Client: I have a nanobody and its target, a response regulator from Mucilaginibacter, or possibly one domain of it.

Target sequence: MKRILLISTDATVQELLCANSSLLNAEVEVNECTQDLLQKIKQHKPDVLVIDFILNDENGGGLCHQVKSDPQLRDLPIVLLSEYTTIDRIATKFGCDAIVNKPTDVQHLAAAIINLLQPHHAH

Starting nanobody: QVQLQESGGGLVQAGGSLRLSCKASGITSDLPLTTWYRQAPGKERELVALILDDGATITVDSVKGRFTISRDNVQNTVYLEMNNLKPEDTAVYYCNAFDVESFAQYWGQGTQVTVSS

A model of the two together, with the target as the first chain:
């Protein structure tokens, strides 16, 4: 069973993923706080990380960069969620593997996650 | 070594204006993302506005229409123009920059903004 770690305070996204965890064949863990995030990721060992760009105490682009800079985590697939299409142009600079723009639906978000969970996913 | 220095904070009455500056030294024009955060007493740090390397900007809803972020690439300085200030805008304002070459983040030491009623 695959493991999804969601970093977001957005209740709509939280409900969307949790309600559809069976469709994804995945466990979903939600984390609203970014403190000790790298340690939590290493302990949780998710198969994919879903990060909201706007968080209370840090932007999610910076978190993507932190994760990809860690030698133990650099291959961890990351979906960045954003309500700002303007950041799509620089998403690769953050190191995320996919971007999903909000508002979103289960089809778009699940497609991005499933694509990254495939062997030989595109970078 | 990159250093960020905020300036322009101070005491202002409600409805007033301030311009914050975040001057970067020890870096070239390759800072793709500069962000203003603020932290009020007893609260978590929150994002306020950011500017991308191509000049595109994002401003959070709570300050949209009142705050404007801009950049002067010649001086390596990012500005936060704050208009129609309210007491709830009282906070220490921090700038953050992201270096695309090293993937490092840099924080300034902050500048205090106090808005009296």
């Amino acid at each position: 069973m695959k493991r999804i770690l969601l970093i977001s305070t957005d209740a709509t996204v939280q409900e969307l993923l949790c309600a559809n965890s069976s469709l994804l064949n995945a466990e979903v863990e939600v984390n609203e706080c970014t403190q000790d995030l790298l340690q939590k990721i290493k302990q949780h060992k998710p198969d994919v990380l879903v990060i909201d760009f706007i968080l209370n105490d840090e932007n999610g682009g910076g978190l993507c960069h932190q994760v990809k800079s860690d030698p133990q985590l650099r291959d961890l697939p990351i979906v960045l969620l954003s309500e700002y299409t303007t950041i799509d142009r620089i998403a690769t600079k953050f190191g995320c593997d996919a971007i999903v723009n909000k508002p979103t639906d289960v089809q778009h978000l699940a497609a991005a996650i499933i694509n990254l969970l495939q062997p030989h996913h595109a970078h | 070594q990159v250093q960020l220095q905020e300036s322009g904070g101070g005491l202002v009455q409600a409805g007033g204006s301030l311009r914050l500056s975040c001057k970067a030294s020890g870096i070239t024009s390759d800072l793709p993302l500069t962000t203003w955060y603020r932290q009020a007493p007893g609260k978590e740090r929150e994002l306020v506005a950011l500017i991308l390397d191509d000049g595109a900007t994002i401003t959070v809803d709570s300050v949209k229409g009142r705050f404007t972020i801009s950049r002067d690439n010649v001086q390596n300085t990012v500005y936060l123009e704050m208009n129609n200030l309210k007491p709830e805008d009282t906070a220490v304002y921090y700038c953050n920059a992201f270096d695309v070459e090293s993937f490092a983040q840099y924080w300034g030491q902050g500048t205090q903004v106090t808005v009296s009623s």

How does this design sit?

Consultant: The prediction finds no reliable placement for it. Every structure and binding effect here comes from computation, with nothing measured. Residues are numbered sequentially along each chain, without an antibody scheme. Mutations are always in the nanobody, and each variant is compared with the parent, the best design so far.

Client: Take Asp54→Glu + Val100→Leu + Phe103→Ser, the first in CDR2 and the others in CDR3. None of the old residues has a contact we can trust.

Consultant: Predicted affinity rises, and this becomes the parent. Glu54 forms a salt bridge with target Arg89, while Leu100 rests against target His65 and Lys93. Ser103 hydrogen-bonds to target His65 and Ser69, and meets Gln66 through packing and a backbone hydrogen bond. Longer reach at 54 and 100 may help, but no single mutation can be credited.

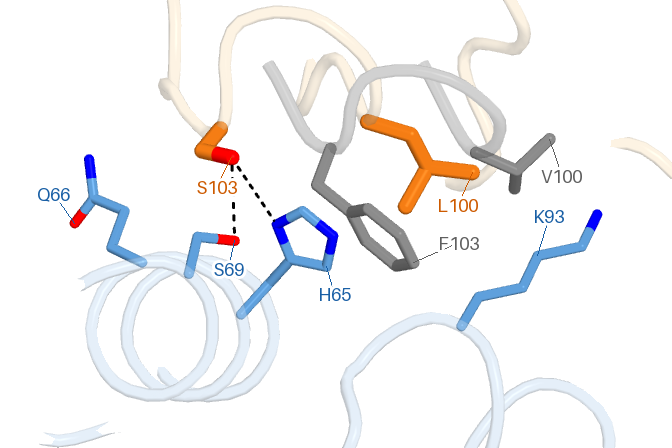
Phe103→Ser and Val100→Leu beside target His65, Gln66, Ser69 and Lys93, with old side chains gray, new ones orange and target residues blue. Each close-up shows one of several predicted models, with close polar atoms joined by dashes; a bond that most other predictions lack is treated as absent in the text.

Client: What about Leu33→Asn + Leu52→Ile + Asp53→Pro? Leu33 in CDR1 touches target Phe53 and Phe94. In CDR2, Leu52 touches target Thr86 and Ile90, and Asp53 pairs with target Lys93.

Consultant: That is a far poorer predicted binder, with no dependable pose. Putting a polar amide against aromatic rings and removing a salt bridge could both be costly.

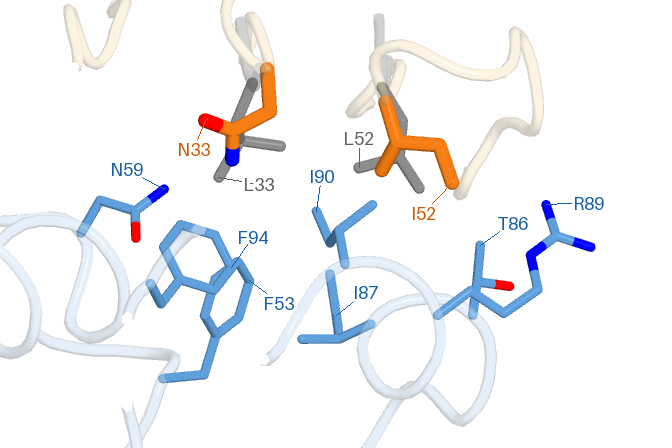
Leu33→Asn and Leu52→Ile near target Phe53, Thr86, Ile90 and Phe94.

Client: And Leu52→Ser alone, at that contact with target Thr86 and Ile90?

Consultant: Predicted affinity falls sharply, and the placement becomes uncertain. Serine is probably too small and polar to cover this largely hydrophobic stretch of helix.

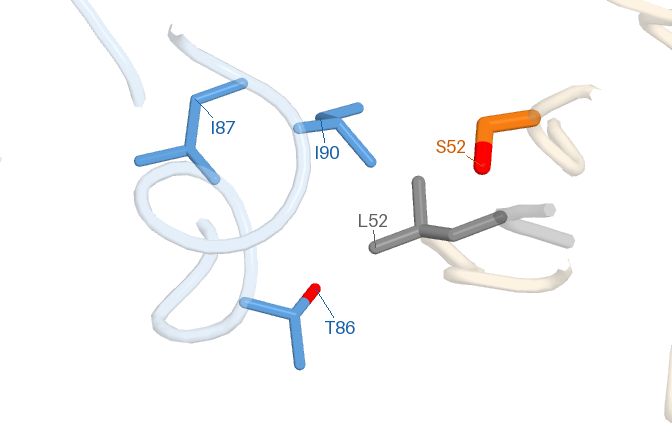
Leu52→Ser with target Thr86, Ile87 and Ile90.

Client: Consider Ile58→Ala + Phe98→Thr + Leu100→Arg. Ile58 in CDR2 lies against target Tyr84, Thr86 and Ile87. Phe98 in CDR3 covers target Gly62, His65 and Phe94, and Leu100 meets His65 and Lys93.

Consultant: It comes out far behind in the prediction and has no clear pose. Two hydrophobic side chains shrink and a positive charge arrives near target Lys93, any of which might be responsible.

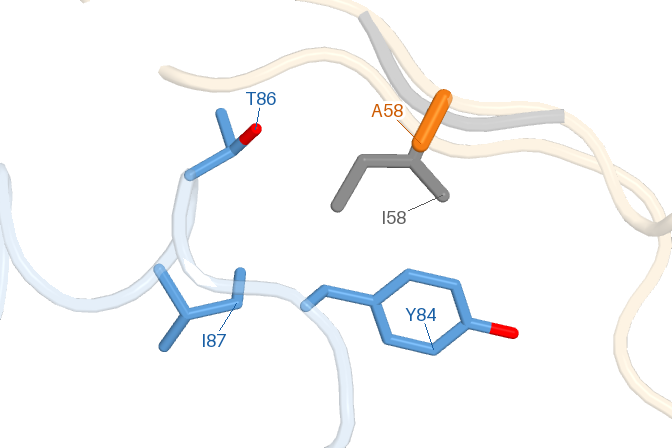
Ile58→Ala overlaid on the parent's pose, with target Tyr84, Thr86 and Ile87.

Client: How does Leu33→Phe + Leu52→Arg + Leu100→Gln fare? On the target, those leucines touch Phe53 and Phe94, Thr86 and Ile90, and His65 and Lys93, respectively.

Consultant: Predicted affinity drops steeply, and the nanobody finds no settled position. Trading two packed leucines for charged or polar residues is a plausible cause, though the bulkier ring at 33 may contribute.

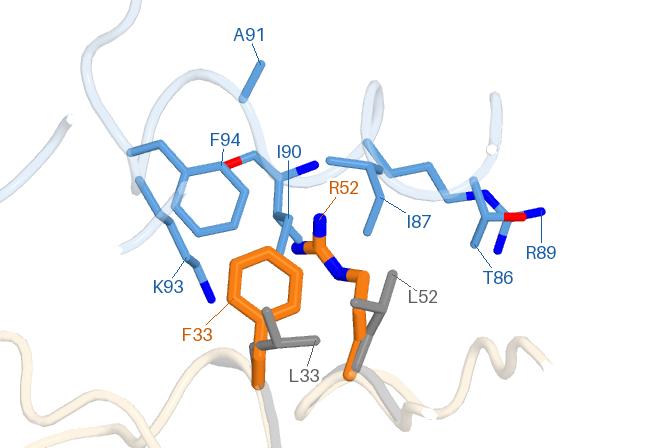
Leu33→Phe and Leu52→Arg overlaid on the parent's pose, near target Thr86, Arg89, Ile90 and Phe94.

Client: Try Asp30→Glu + Asp53→Gly + Leu100→Met. All three adjoin target Lys93: Asp30 in CDR1 grazes it, Asp53 forms the salt bridge, and Leu100 packs there and on His65.

Consultant: This is a poorer predicted binder, without a trustworthy pose. The other two changes are fairly conservative, so I suspect the loss of Asp53, but it isn't isolated.

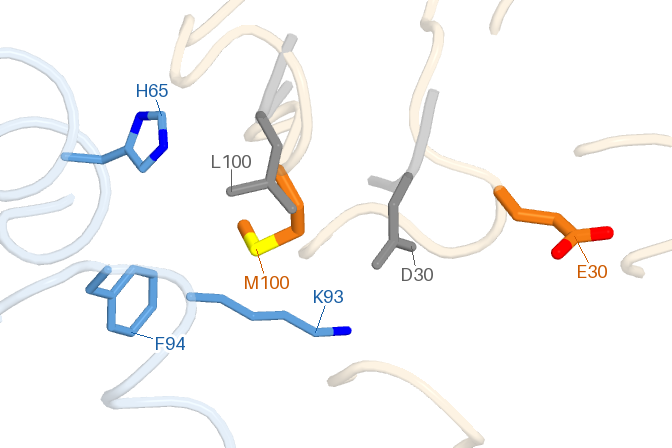
Leu100→Met and Asp30→Glu overlaid on the parent's pose, with target His65, Lys93 and Phe94.

Client: What of Glu54→Arg + Phe98→Leu + Ser103→Arg? Glu54 pairs with target Arg89, Phe98 covers target Gly62, His65 and Phe94, and Ser103 bonds to target His65, Gln66 and Ser69.

Consultant: The variant comes out behind in the prediction, its placement unresolved. Arg54 would face another positive charge, and the changes in CDR3 may disturb the fit around target His65.

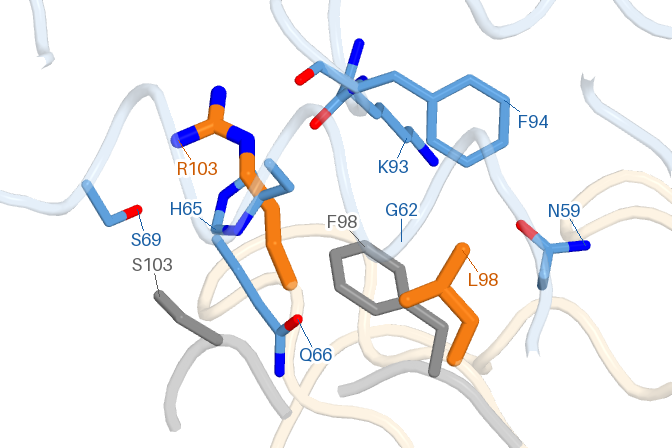
Ser103→Arg and Phe98→Leu overlaid on the parent's pose, near target Gly62, His65, Gln66 and Ser69.

Client: And Pro32→Trp in CDR1? The proline only brushes target Ile90 and Lys93.

Consultant: Predicted affinity falls, and no convincing pose emerges. Tryptophan may not fit among these particular neighbours, or losing proline may alter the loop.

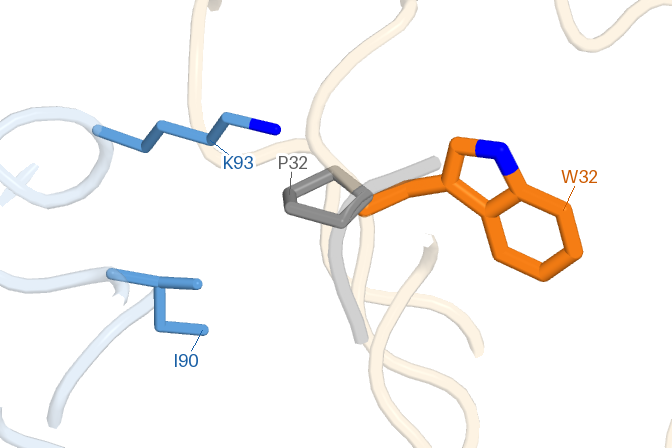
Pro32→Trp overlaid on the parent's pose, with target Ile90 and Lys93.

Client: What happens with Gln105→Asn in CDR3? The glutamine lies against target Glu58, Asn59 and Gly62, and hydrogen-bonds to the backbone of Asn59.

Consultant: It is a better predicted binder and takes over as parent. Asn105 hydrogen-bonds to target Glu58 and Asn59, so the shorter amide seems well spaced for this polar loop. The gain comes even though Leu33 loses target Phe94 and framework Trp107 loses target Asp57.

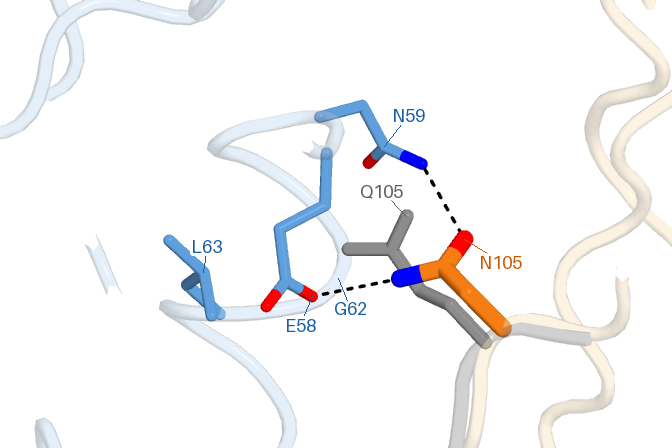
Gln105→Asn with target Glu58, Asn59, Gly62 and Leu63.

Client: How about Pro32→Phe, at that light contact with target Ile90 and Lys93?

Consultant: Predicted affinity falls a long way, leaving no reliable pose. As with tryptophan, the loop in its present surroundings may not accommodate a ring in place of proline.

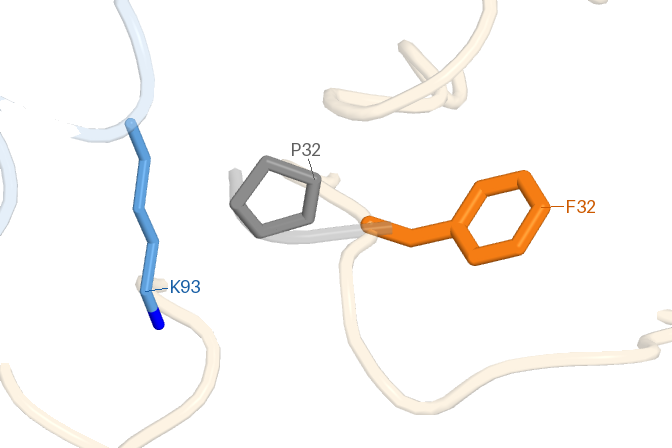
Pro32→Phe beside target Lys93.

Client: Take Leu31→Ile, also in CDR1. The leucine has no consistent contact with the target.

Consultant: This comes out ahead in the prediction and is carried forward. Ile31 makes no lasting contact either, but Pro32 now reaches target Phe94, and Leu33 meets target Ile90 and Phe94, while Phe98 loses Phe94. The effect looks indirect, perhaps because branching near the backbone repositions the loop.

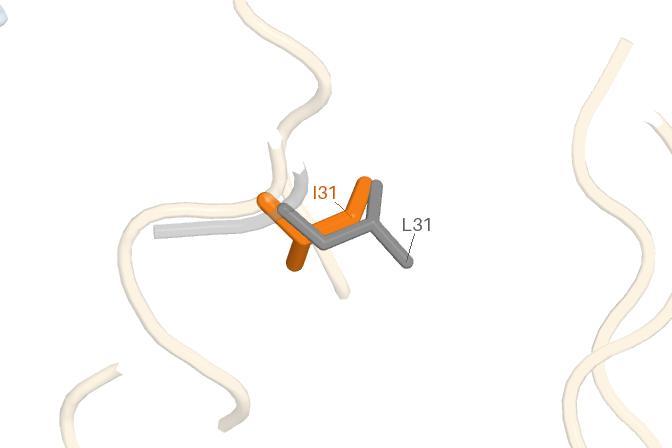
Leu31→Ile, with no target residue close enough to be drawn.

Client: And Thr57→Ile in CDR2? That threonine also lacks a steady partner on the target.

Consultant: Here the variant is a much poorer predicted binder. Ile57 just grazes target Thr86, and Leu100 gains a backbone hydrogen bond to target His65. However, Pro32, Leu33 and Leu50 lose their packing on target Phe94, Ile90 and Ile87, respectively. With these neighbours, the mutation appears to shift the loops on the hydrophobic surface.

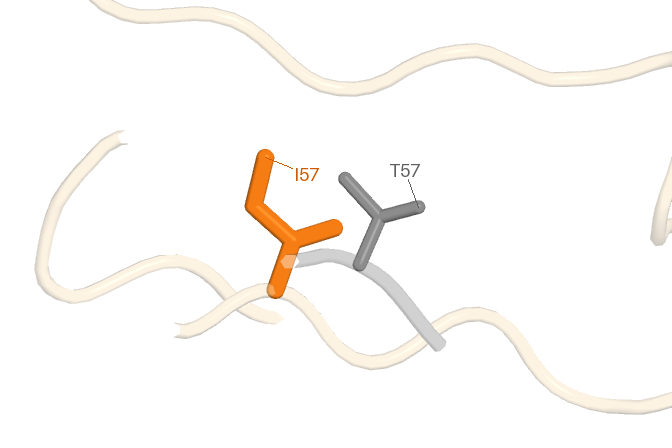
Thr57→Ile, with no target residue near enough to be shown.

Client: Consider Leu52→Val + Phe98→Leu + Leu100→Gly. Leu52 touches target Thr86 and Ile90, Phe98 now covers target Gly62, His65 and Gln66, and Leu100 meets His65 and Lys93.

Consultant: Predicted affinity falls heavily, and the pose is no longer dependable. All three side chains get smaller, which probably leaves gaps against both target helices.

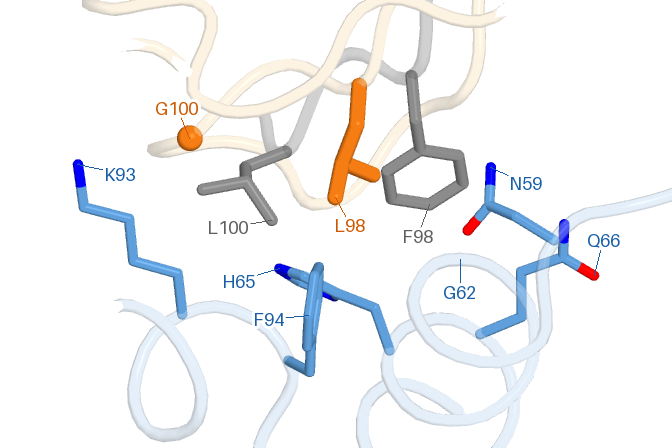
Phe98→Leu and Leu100→Gly near target Gly62, His65, Gln66 and Lys93.

Client: What about Leu33→Arg + Leu52→Ile + Leu100→Arg? Leu33 sits against target Phe53, Ile90 and Phe94, Leu52 against Thr86 and Ile90, and Leu100 against His65 and Lys93.

Consultant: It ends up well behind in the prediction, with no clear placement. Arginines are likely ill suited to a hydrophobic patch bordered by target Arg89 and Lys93. The isoleucine's share can't be separated out.

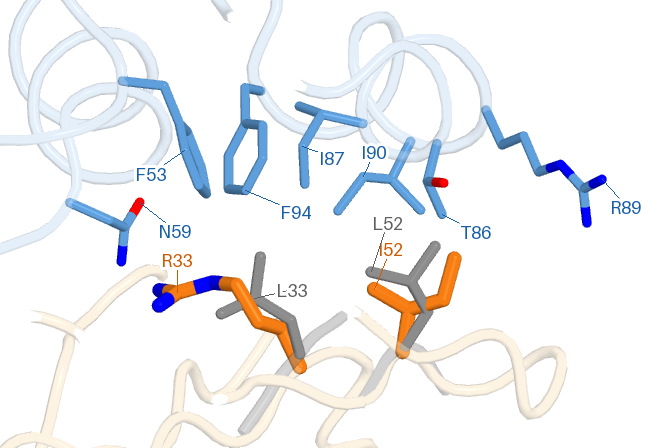
Leu33→Arg and Leu52→Ile overlaid on the parent's pose, near target Phe53, Arg89, Ile90 and Phe94.

Client: How does Ala104→Pro do? This CDR3 alanine makes only glancing contact with target Gln66.

Consultant: Predicted affinity is much lower. Proline grazes Gln66 too, but Ser103 loses its hydrogen bond to target His65, Pro32 leaves target Phe94, and Phe98 trades Gln66 for Phe94. Proline's constrained backbone may bend CDR3 away from its earlier fit.

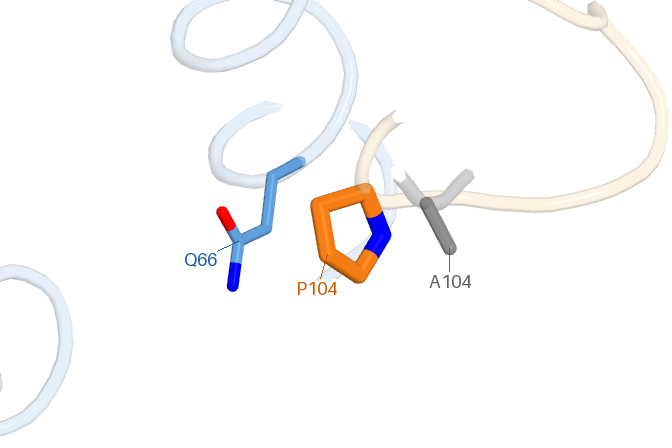
Ala104→Pro with target Gln66.

Client: And Ser103→Ile? The serine currently hydrogen-bonds to target His65 and has a backbone hydrogen bond with Gln66.

Consultant: Predicted affinity is essentially unchanged, so the parent stays. Ile103 packs against target His65, Gln66 and Ser69. Leu52 also reaches target Arg89, and Leu100 gains a backbone hydrogen bond to His65. These contacts seem to compensate for the serine's bonds.

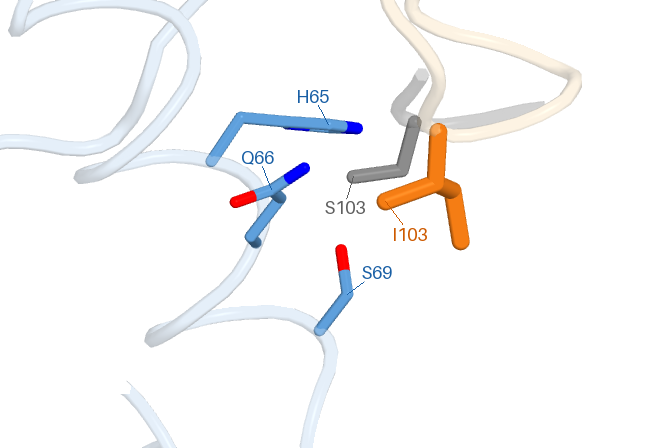
Ser103→Ile with target His65, Gln66 and Ser69.

Client: What does Phe98→Pro do, where the ring covers target Gly62, His65 and Gln66?

Consultant: It makes a far poorer predicted binder. Proline hardly reaches target Gly62 and Phe94. Leu100 gains a backbone hydrogen bond to target His65 and Ser103 bonds to target Ser69, but that isn't enough. Glycine leaves room on a helix surface that a broad ring probably fills well, and proline may also distort the backbone.

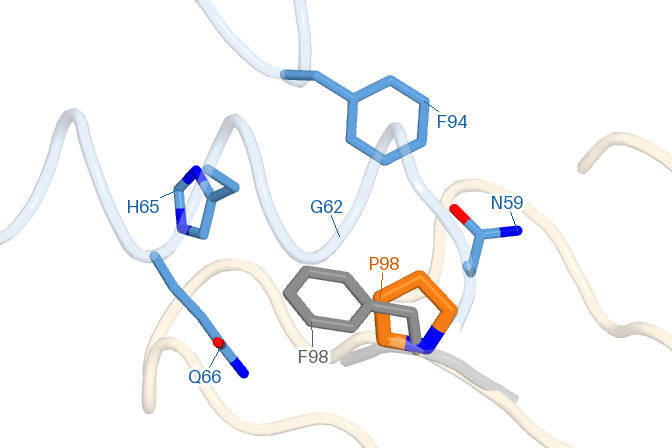
Phe98→Pro near target Gly62, His65, Gln66 and Phe94.

Client: And Leu52→Arg by itself, against target Thr86 and Ile90?

Consultant: Predicted affinity plunges, and the nanobody has no settled pose. The position seems to need a nonpolar side chain, and arginine would also bring positive charge near target Arg89.

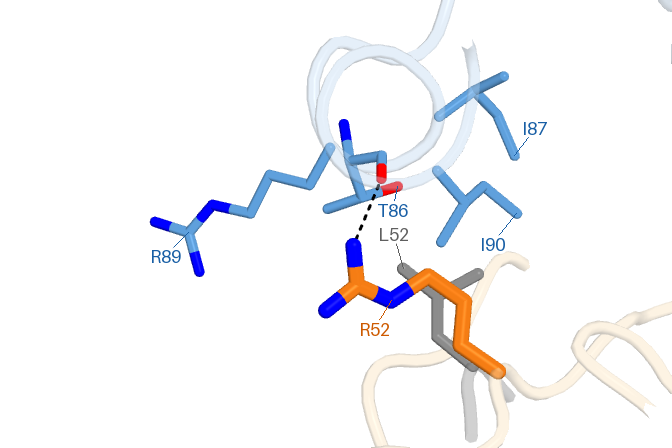
Leu52→Arg with target Thr86, Ile87, Arg89 and Ile90.

Client: Take Pro32→Phe + Leu52→Phe + Thr57→Ile. Pro32 rests on target Phe94, Leu52 on Thr86 and Ile90, and Thr57 has no steady contact.

Consultant: The combination comes out ahead in the prediction and becomes the parent. Phe32 packs against target Ile90, Lys93 and Phe94, Phe52 covers Ile87, Ile90 and Phe94, and Ile57 brushes Thr86. Leu33 moves from target Ile90 and Phe94 to Asn59, and Leu50 loses target Ile87.

Pro32→Phe and Thr57→Ile each set the prediction far back alone, although the former was on a parent lacking Ile31. The two rings may repack the patch together, but Leu52→Phe never appears alone, so the credit belongs to the set.

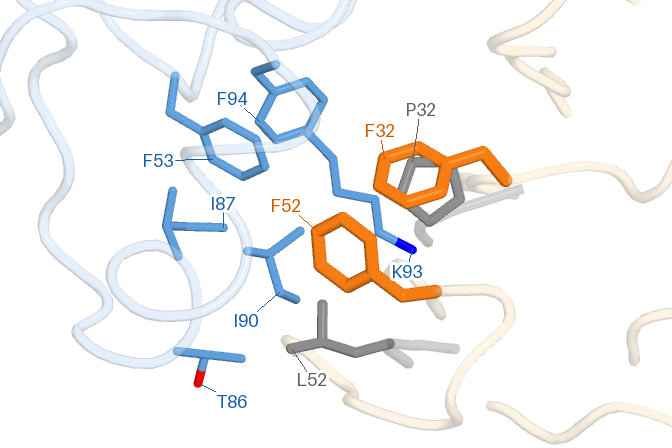
Leu52→Phe and Pro32→Phe near target Phe53, Ile87, Ile90, Lys93 and Phe94.

Client: Which design is best overall?

Consultant: That last one, a far better predicted binder than the start, with a confidently modelled interface. It carries Leu31→Ile + Pro32→Phe + Leu52→Phe + Asp54→Glu + Thr57→Ile + Val100→Leu + Phe103→Ser + Gln105→Asn.

Final nanobody: QVQLQESGGGLVQAGGSLRLSCKASGITSDIFLTTWYRQAPGKERELVALIFDEGAIITVDSVKGRFTISRDNVQNTVYLEMNNLKPEDTAVYYCNAFDLESSANYWGQGTQVTVSS

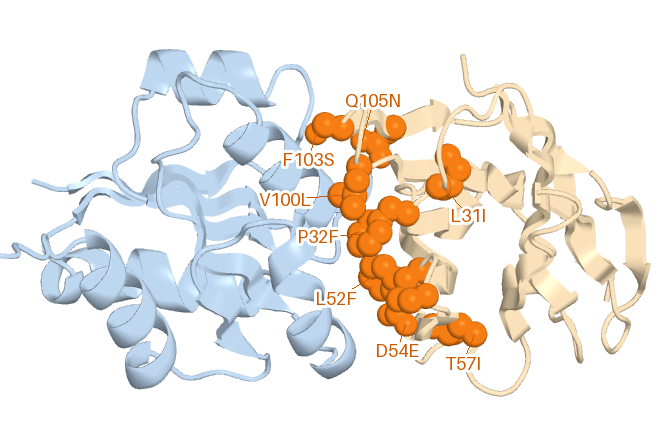
The whole final complex, target pale blue and nanobody pale orange, with side chains that differ from the start as orange spheres.

Client: So what does this target want from a binder?

Consultant: The predictions favor large hydrophobic side chains over target Ile87, Ile90 and Phe94, supplied here by Phe32 and Phe52 together. Beside them, nanobody Ile58 covers target Phe53, Tyr84, Thr86 and Ile87, and Leu50 meets Phe53. On the helix bearing target Gly62 and His65, they favor a ring at nanobody position 98 and leucine at 100, while 103 accepts serine or isoleucine.

At the edges, the favored design pairs nanobody Glu54 with target Arg89 and the short amide of Asn105 with target Glu58. The framework joins in: Tyr37 hydrogen-bonds to the backbone of target Asn59, Leu47 touches target Ile54, and Trp107 touches target Asp57.

The predictions disfavor serine or arginine at nanobody position 52 and proline at 98 or 104. Mostly on the evidence of combined mutations, they also disfavor shrinking the packed side chains, removing nanobody Asp53, or adding positive charge near target Arg89 and Lys93. At 32 and 57, they favor the larger side chains only in combination, so those positions are best judged with their neighbours.